Single and double edits of an antibody Fv against a Jeotgalibacillus spore coat protein

Target, a spore coat protein from Jeotgalibacillus (possibly one domain of it): MPQNQTLSTKDALYIEDMLAWNLLAAKKTHHAASACQLPALKAQLEACCQMHSQHYRQLSQFLSGTAQSSTTVQ

Starting antibody Fv: VH: QVQLQQSGPRLVRPSQTLSLTCAISGDSSTSELITWSWIRQSPSRGLEWLGRTYFSPELPNDYAVSVKSRITVNPDTSRNQFTLQLNSVTPEDTALYYCARGGSLLLVLPGLFLYWGQGTLVTVSS VL: QSALTQPASVSGSPGQSITISCTGTSSDIGRYNEVSWYQQHPDKAPKVLLYEVSRRRSGVSSRFSGSKSGNTASLTISGLQAEDQADYHCSSSTTGFEYVFGGGTKLTVL

Antibody residues carry the prefix H: (heavy chain) or L: (light chain), and target residues carry none. Numbering is sequential along each chain. All structures and outcomes were computed by structure prediction rather than measured, and real binding may differ.

The site was largely helical, with a nonpolar patch around L23, L24 and A26 and charged residues including E16, K27 and R57. In the starting design, the heavy chain lay against L23 and L24, engaged K27 through H:P60 and H:D62, and reached E16, S60 and Q61 with CDR-H3. The light chain met A26, K27, H30, C49, Q50, R57 and, near the target's end, V73. Each mutant was made from and compared with the reference, the best design so far, which at first was the starting design.

The first mutant was L:Y32→V + L:R55→D. L:Y32 in CDR-L1 rested against R57, while L:R55 in CDR-L2 had no stable partner. Computed binding went down, and the mutant could not be placed reliably on the target. Losing the aromatic ring beside R57 may have contributed, but the effects of the two edits could not be separated.

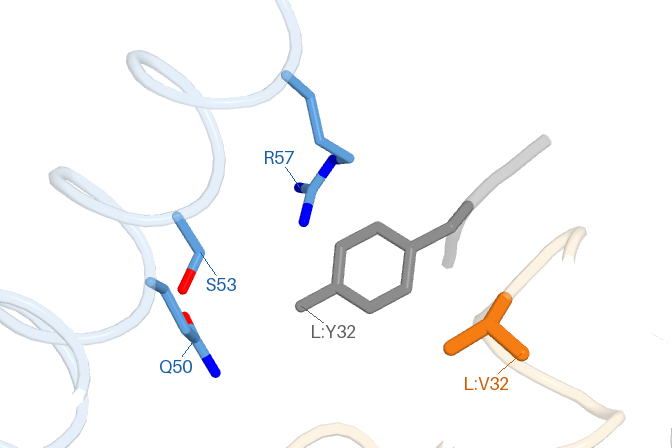
L:Y32→V near target Q50, S53 and R57, with the old side chain gray, the new one orange and target residues blue. These views use one predicted model apiece and draw its polar contacts as dashes; the discussion ignores those that don't recur across predictions.

H:E32→R reversed the charge of a CDR-H1 residue that made no lasting contact with the target. The mutant scored far above the reference and replaced it. In a shifted pose, the arginine formed a salt bridge with D17, made a backbone hydrogen bond to E16 and lay against A20. Neighbouring H:S31 gained a hydrogen bond to E16, while L:Y51 left V73. A positive side chain probably suited the acidic E16 and D17 much better than glutamate, which they would tend to repel.

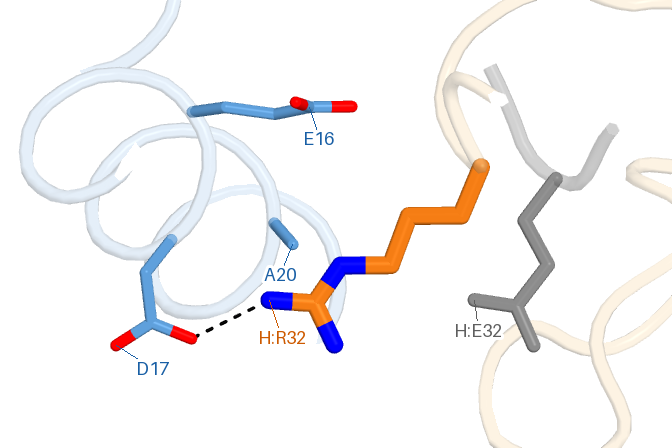
H:E32→R with target E16, D17 and A20.

L:Y51→S shortened a framework residue that now had no consistent target contact. Computed binding was essentially unchanged, and the edit was not kept. Serine found no partner either, suggesting that the ring contributed little in this pose.

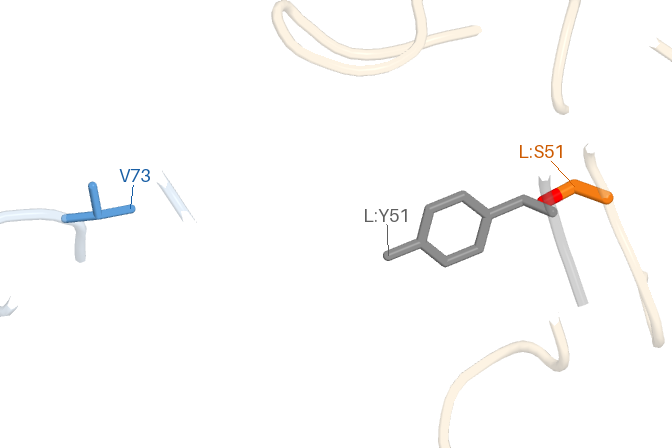
L:Y51→S with target V73.

L:F97→Q replaced the CDR-L3 phenylalanine seated among A26, K27, H30 and C49. The mutant greatly underperformed the reference in silico and yielded no dependable pose. A flexible, polar amide was probably a poor substitute for a ring covering the nonpolar parts of these residues.

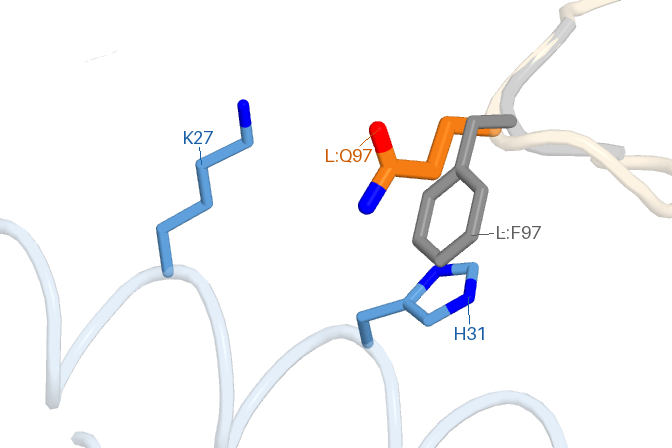
L:F97→Q near target K27 and H31, with the old binder laid onto the new pose.

H:S31→I changed the CDR-H1 serine that hydrogen-bonded to E16. The mutant was inferior by the score. Isoleucine made no sustained contact, the pose moved, and H:L33 came away from A20. A small polar residue appeared to fit better beside the carboxylate of E16.

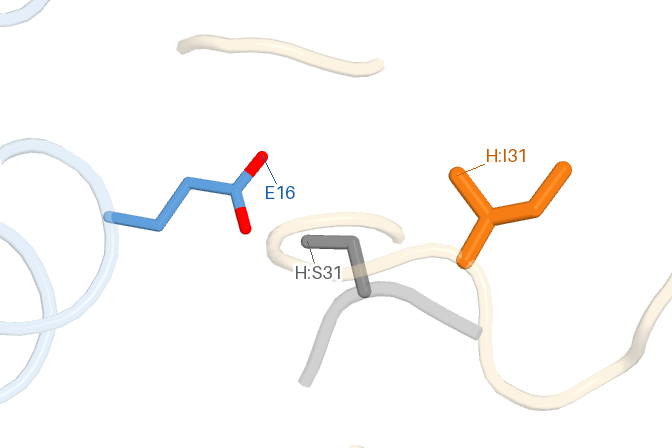
H:S31→I with target E16.

H:L59→S altered the CDR-H2 leucine lying against L23 and L24. Computed binding went down. Serine engaged neither leucine, probably because it was too short and polar to cover this hydrophobic patch.

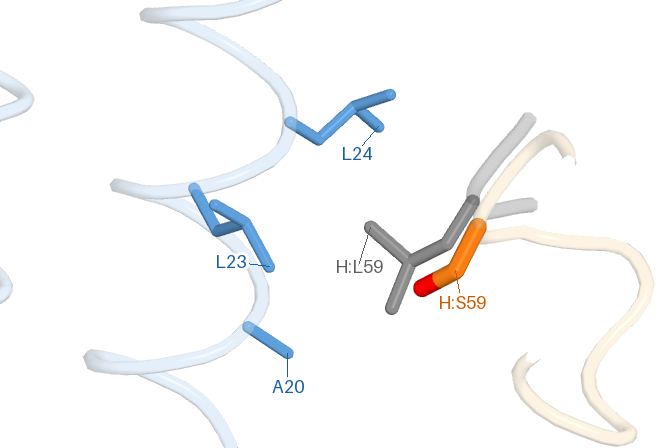
H:L59→S with target A20, L23 and L24.

L:R31→N exchanged the CDR-L1 arginine that hydrogen-bonded to Q50. The mutant scored below the reference. Asparagine only grazed Q50; although it can form hydrogen bonds, it probably lacked the necessary reach.

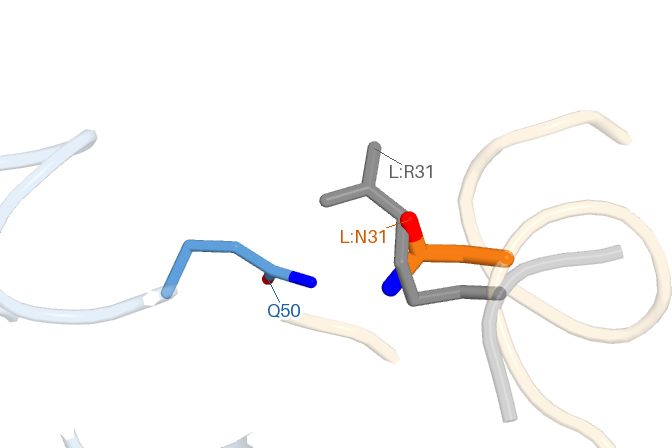
L:R31→N with target Q50.

H:L109→I + L:E52→T changed a CDR-H3 leucine that brushed S60 and a CDR-L2 glutamate that hydrogen-bonded to Q61. The mutant scored about level with the reference, which was retained. Neither new residue held a contact, and H:L33 lost one with E16. Unless opposing effects cancelled, these interactions counted for little.

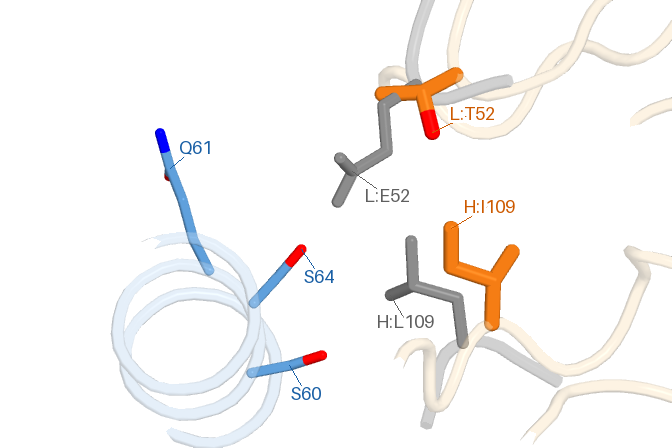
H:L109→I + L:E52→T with target S60, Q61 and S64.

H:L109→V + L:E34→D shortened two side chains by one carbon each. H:L109 lay at the edge of S60, and L:E34 in CDR-L1 pressed against R57 in a salt bridge. Computed binding went up, and both edits joined H:E32→R in the reference. Aspartate preserved the interactions with R57, while valine lightly touched S60 and S64. H:P110 gained contact with Y56, and L:Y32 now met S53 and hydrogen-bonded to Q50, although H:L33 left E16. The shorter residues may have let neighbouring loops settle closer to the helix, but neither edit could be credited alone.

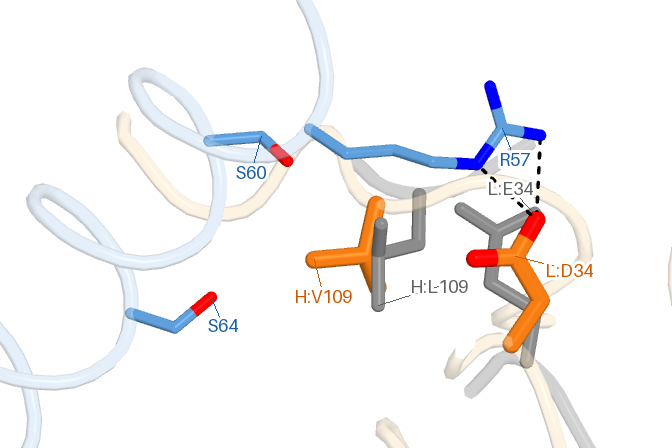
H:L109→V + L:E34→D with target R57, S60 and S64.

H:L33→Y enlarged the CDR-H1 leucine that sat on L19 and A20. The mutant scored far below the new reference. Tyrosine kept those contacts, touched E16 and hydrogen-bonded to its backbone, and CDR-H3 gained contacts with S60 and S64. However, the hydrogen bonds from H:S31 and H:R32 to E16 disappeared, as did the backbone hydrogen bond from H:V108 to Y56. The larger ring apparently made its contacts at the expense of more useful ones.

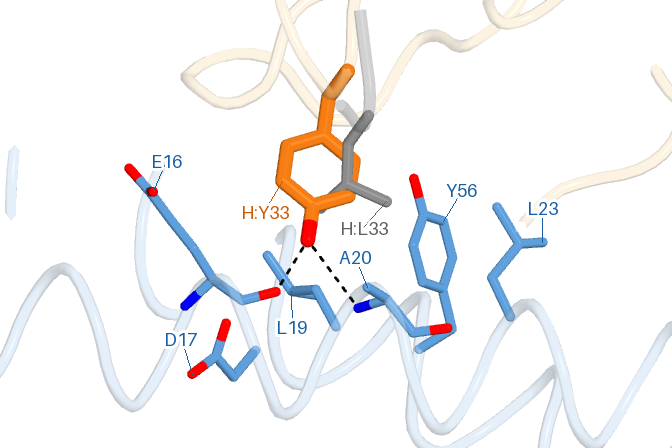
H:L33→Y with target E16, D17, L19, A20, L23 and Y56.

L:R55→D was next made alone. In the current reference, this arginine hydrogen-bonded to the backbone of Q61 and leaned on S64. Computed binding went down sharply. Aspartate had no stable partner, and the contacts of H:L107 with S64, H:P110 with Y56 and L:E52 with Q61 were also lost. Arginine probably secured this end of the helix with a reach and hydrogen-bond donors that aspartate lacks.

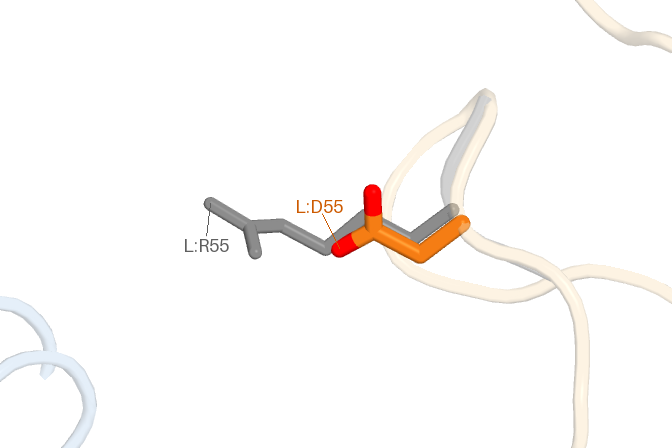
L:R55→D, with the old binder laid onto the new pose and no target residue near enough to draw.

H:L33→Y + L:R31→Q changed both the leucine on L19 and A20 and the arginine bonded to Q50. The mutant was far inferior by the score. The pose shifted, leaving tyrosine on A20 alone and glutamine scarcely reaching Q50. CDR-H3 picked up contacts with E16 and V73, but H:L107 left S64, and the hydrogen bonds from H:S31 to E16 and H:V108 to Y56 broke. Since the tyrosine edit had been costly alone, the share due to glutamine was unclear.

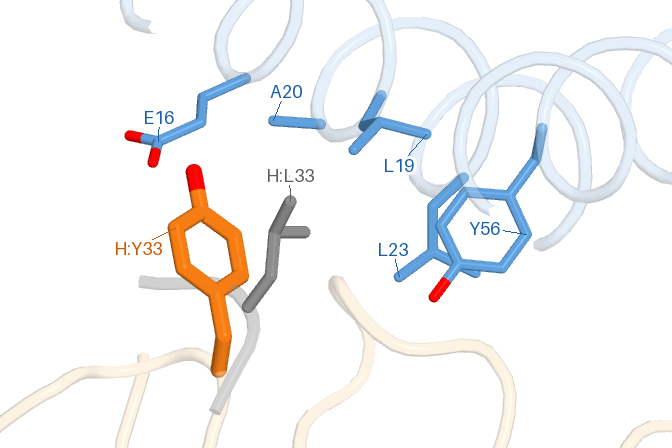
H:L33→Y in the double mutant, with target E16, L19, A20, L23 and Y56.

L:F97→L put an aliphatic side chain in place of the ring contacting A26, K27, H30 and C49. The mutant underperformed in silico by a wide margin, and its pose was uncertain. Together with the glutamine result, this suggested that hydrophobicity alone was insufficient and that the size and flat shape of phenylalanine mattered.

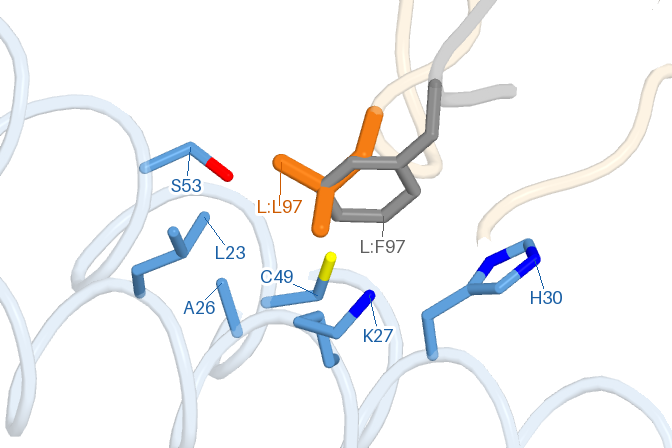
L:F97→L with target L23, A26, K27, H30, C49 and S53.

H:L33→V + L:Y32→E replaced the leucine on L19 and A20 and the tyrosine that bonded to Q50 and covered S53 and R57. The mutant scored far below the reference. In an altered pose, valine retained only L19, and glutamate traded the tyrosine's contacts for a salt bridge with R57. CDR-H3 lost interactions with Y56 and S64, while H:L59 gained A20 and L:F97 gained L23. The added charge pair seemingly did not offset the poorer fit, though either edit could have been responsible.

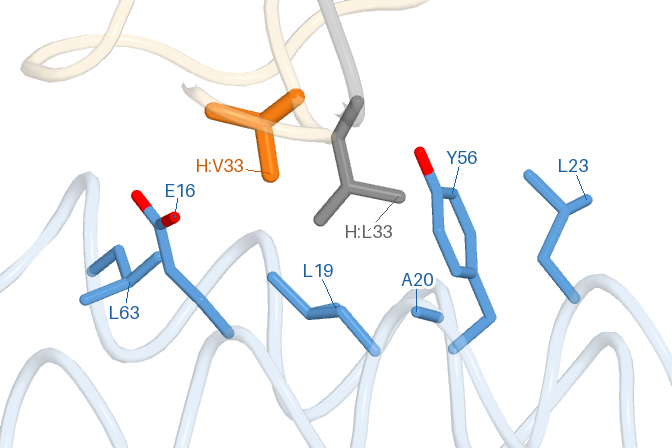
H:L33→V with target E16, L19, A20, L23, Y56 and L63.

L:N33→T changed a CDR-L1 asparagine in marginal contact with Q61. Computed binding went down steeply. Threonine touched Q61 just as faintly, so its own contacts did not explain the result. Losses elsewhere, of H:R32 with E16, H:Y54 with K27 and L:E52 with Q61, hinted at an indirect effect, perhaps through loop shape.

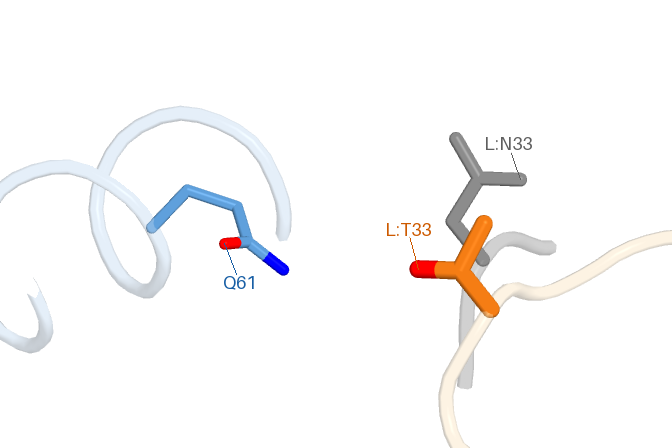
L:N33→T with target Q61.

H:L33→W introduced tryptophan where leucine met L19 and A20. The mutant was greatly inferior by the score. Both contacts survived, and H:L112, H:L114 and L:Y51 reached V73, but the same hydrogen bonds to E16 and Y56 vanished as with tyrosine alone. Aromatic bulk here again appeared to disturb the surrounding interface.

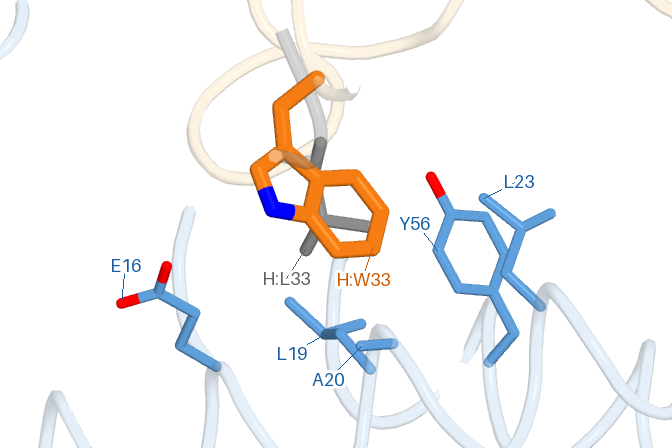
H:L33→W with target E16, L19, A20, L23 and Y56.

H:P110→Q + L:D34→T replaced the CDR-H3 proline resting on Y56 and the aspartate paired with R57. The mutant strongly underperformed in silico. Neither new residue engaged the target, and as the pose moved, H:R32 lost its bond to E16, L:Y32 its bond to Q50 and H:L107 its contact with S64. Releasing the adjacent Y56 and R57 together probably loosened the hold on this helix, though each edit's share was unknown.

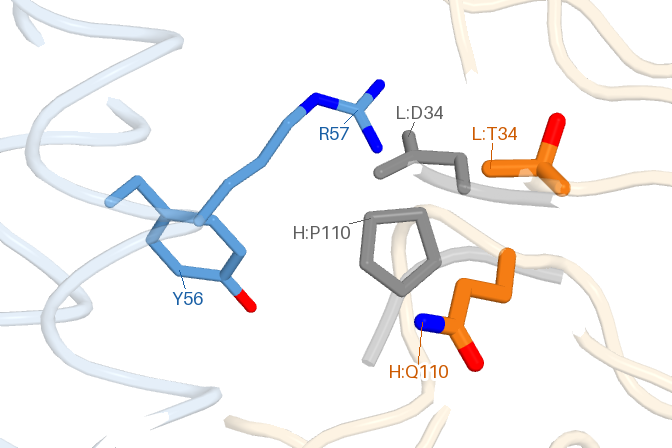
H:P110→Q + L:D34→T with target Y56 and R57.

H:S31→K + L:R55→D changed the serine bonded to E16 and the arginine contacting Q61 and S64. The mutant scored far below the reference. The pose shifted, and neither replacement found a steady partner. H:R32 exchanged its backbone hydrogen bond to E16 for close contact and a salt bridge with that residue, while H:V108 and H:P110 lost their interactions with Y56. L:R55→D had caused a large drop alone, so the effect of lysine remained unresolved.

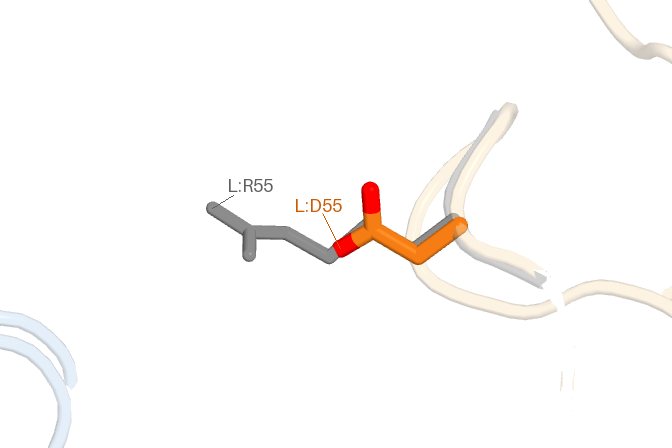
L:R55→D in the double mutant, with the old binder laid onto the new pose and no target residue near enough to draw.

The best design overall carried H:E32→R + H:L109→V + L:E34→D. It scored far above the starting design, and its interface was predicted with moderate confidence.

Final design: VH: QVQLQQSGPRLVRPSQTLSLTCAISGDSSTSRLITWSWIRQSPSRGLEWLGRTYFSPELPNDYAVSVKSRITVNPDTSRNQFTLQLNSVTPEDTALYYCARGGSLLLVVPGLFLYWGQGTLVTVSS VL: QSALTQPASVSGSPGQSITISCTGTSSDIGRYNDVSWYQQHPDKAPKVLLYEVSRRRSGVSSRFSGSKSGNTASLTISGLQAEDQADYHCSSSTTGFEYVFGGGTKLTVL

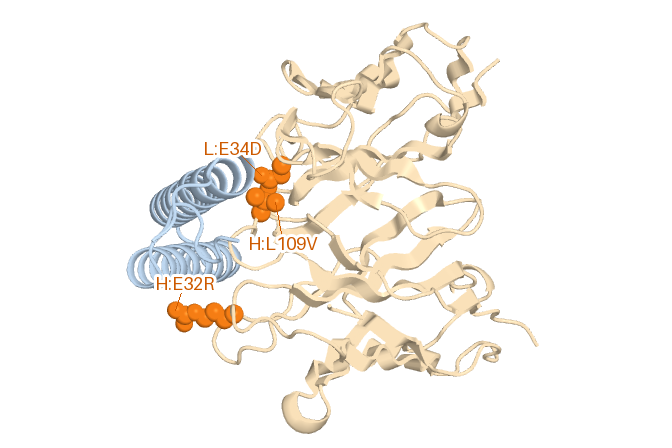
The whole final complex, with the target pale blue, the binder pale orange and side chains that differ from the start shown as orange spheres.

Against this target, the predictions favored complementary charges arranged around closely fitted nonpolar contacts. The largest gain came from arginine at H:32, facing E16 and D17, beside a small hydrogen-bonding serine at H:31. Acidic residues at H:62 and L:34 answered K27 and R57, with aspartate at L:34 favored in combination with valine at H:109. Long hydrogen-bond donors, the arginines at L:31 and L:55, reached Q50 and the Q61 backbone. The nonpolar surface was best served by leucine at H:33 on L19 and A20, leucine at H:59 on L23 and L24, and phenylalanine at L:97 among A26, K27, H30 and C49. Tyrosine at L:32 and proline at H:110 also appeared useful, although they were changed only in double mutants.

The predictions disfavored large aromatic residues at H:33, loss of the ring at L:97, aspartate at L:55, threonine at L:33, isoleucine at H:31 and short polar replacements at H:59 or L:31. Added contacts, including those with V73, did not make up for edits that disrupted the hydrogen bonds to E16 and Y56.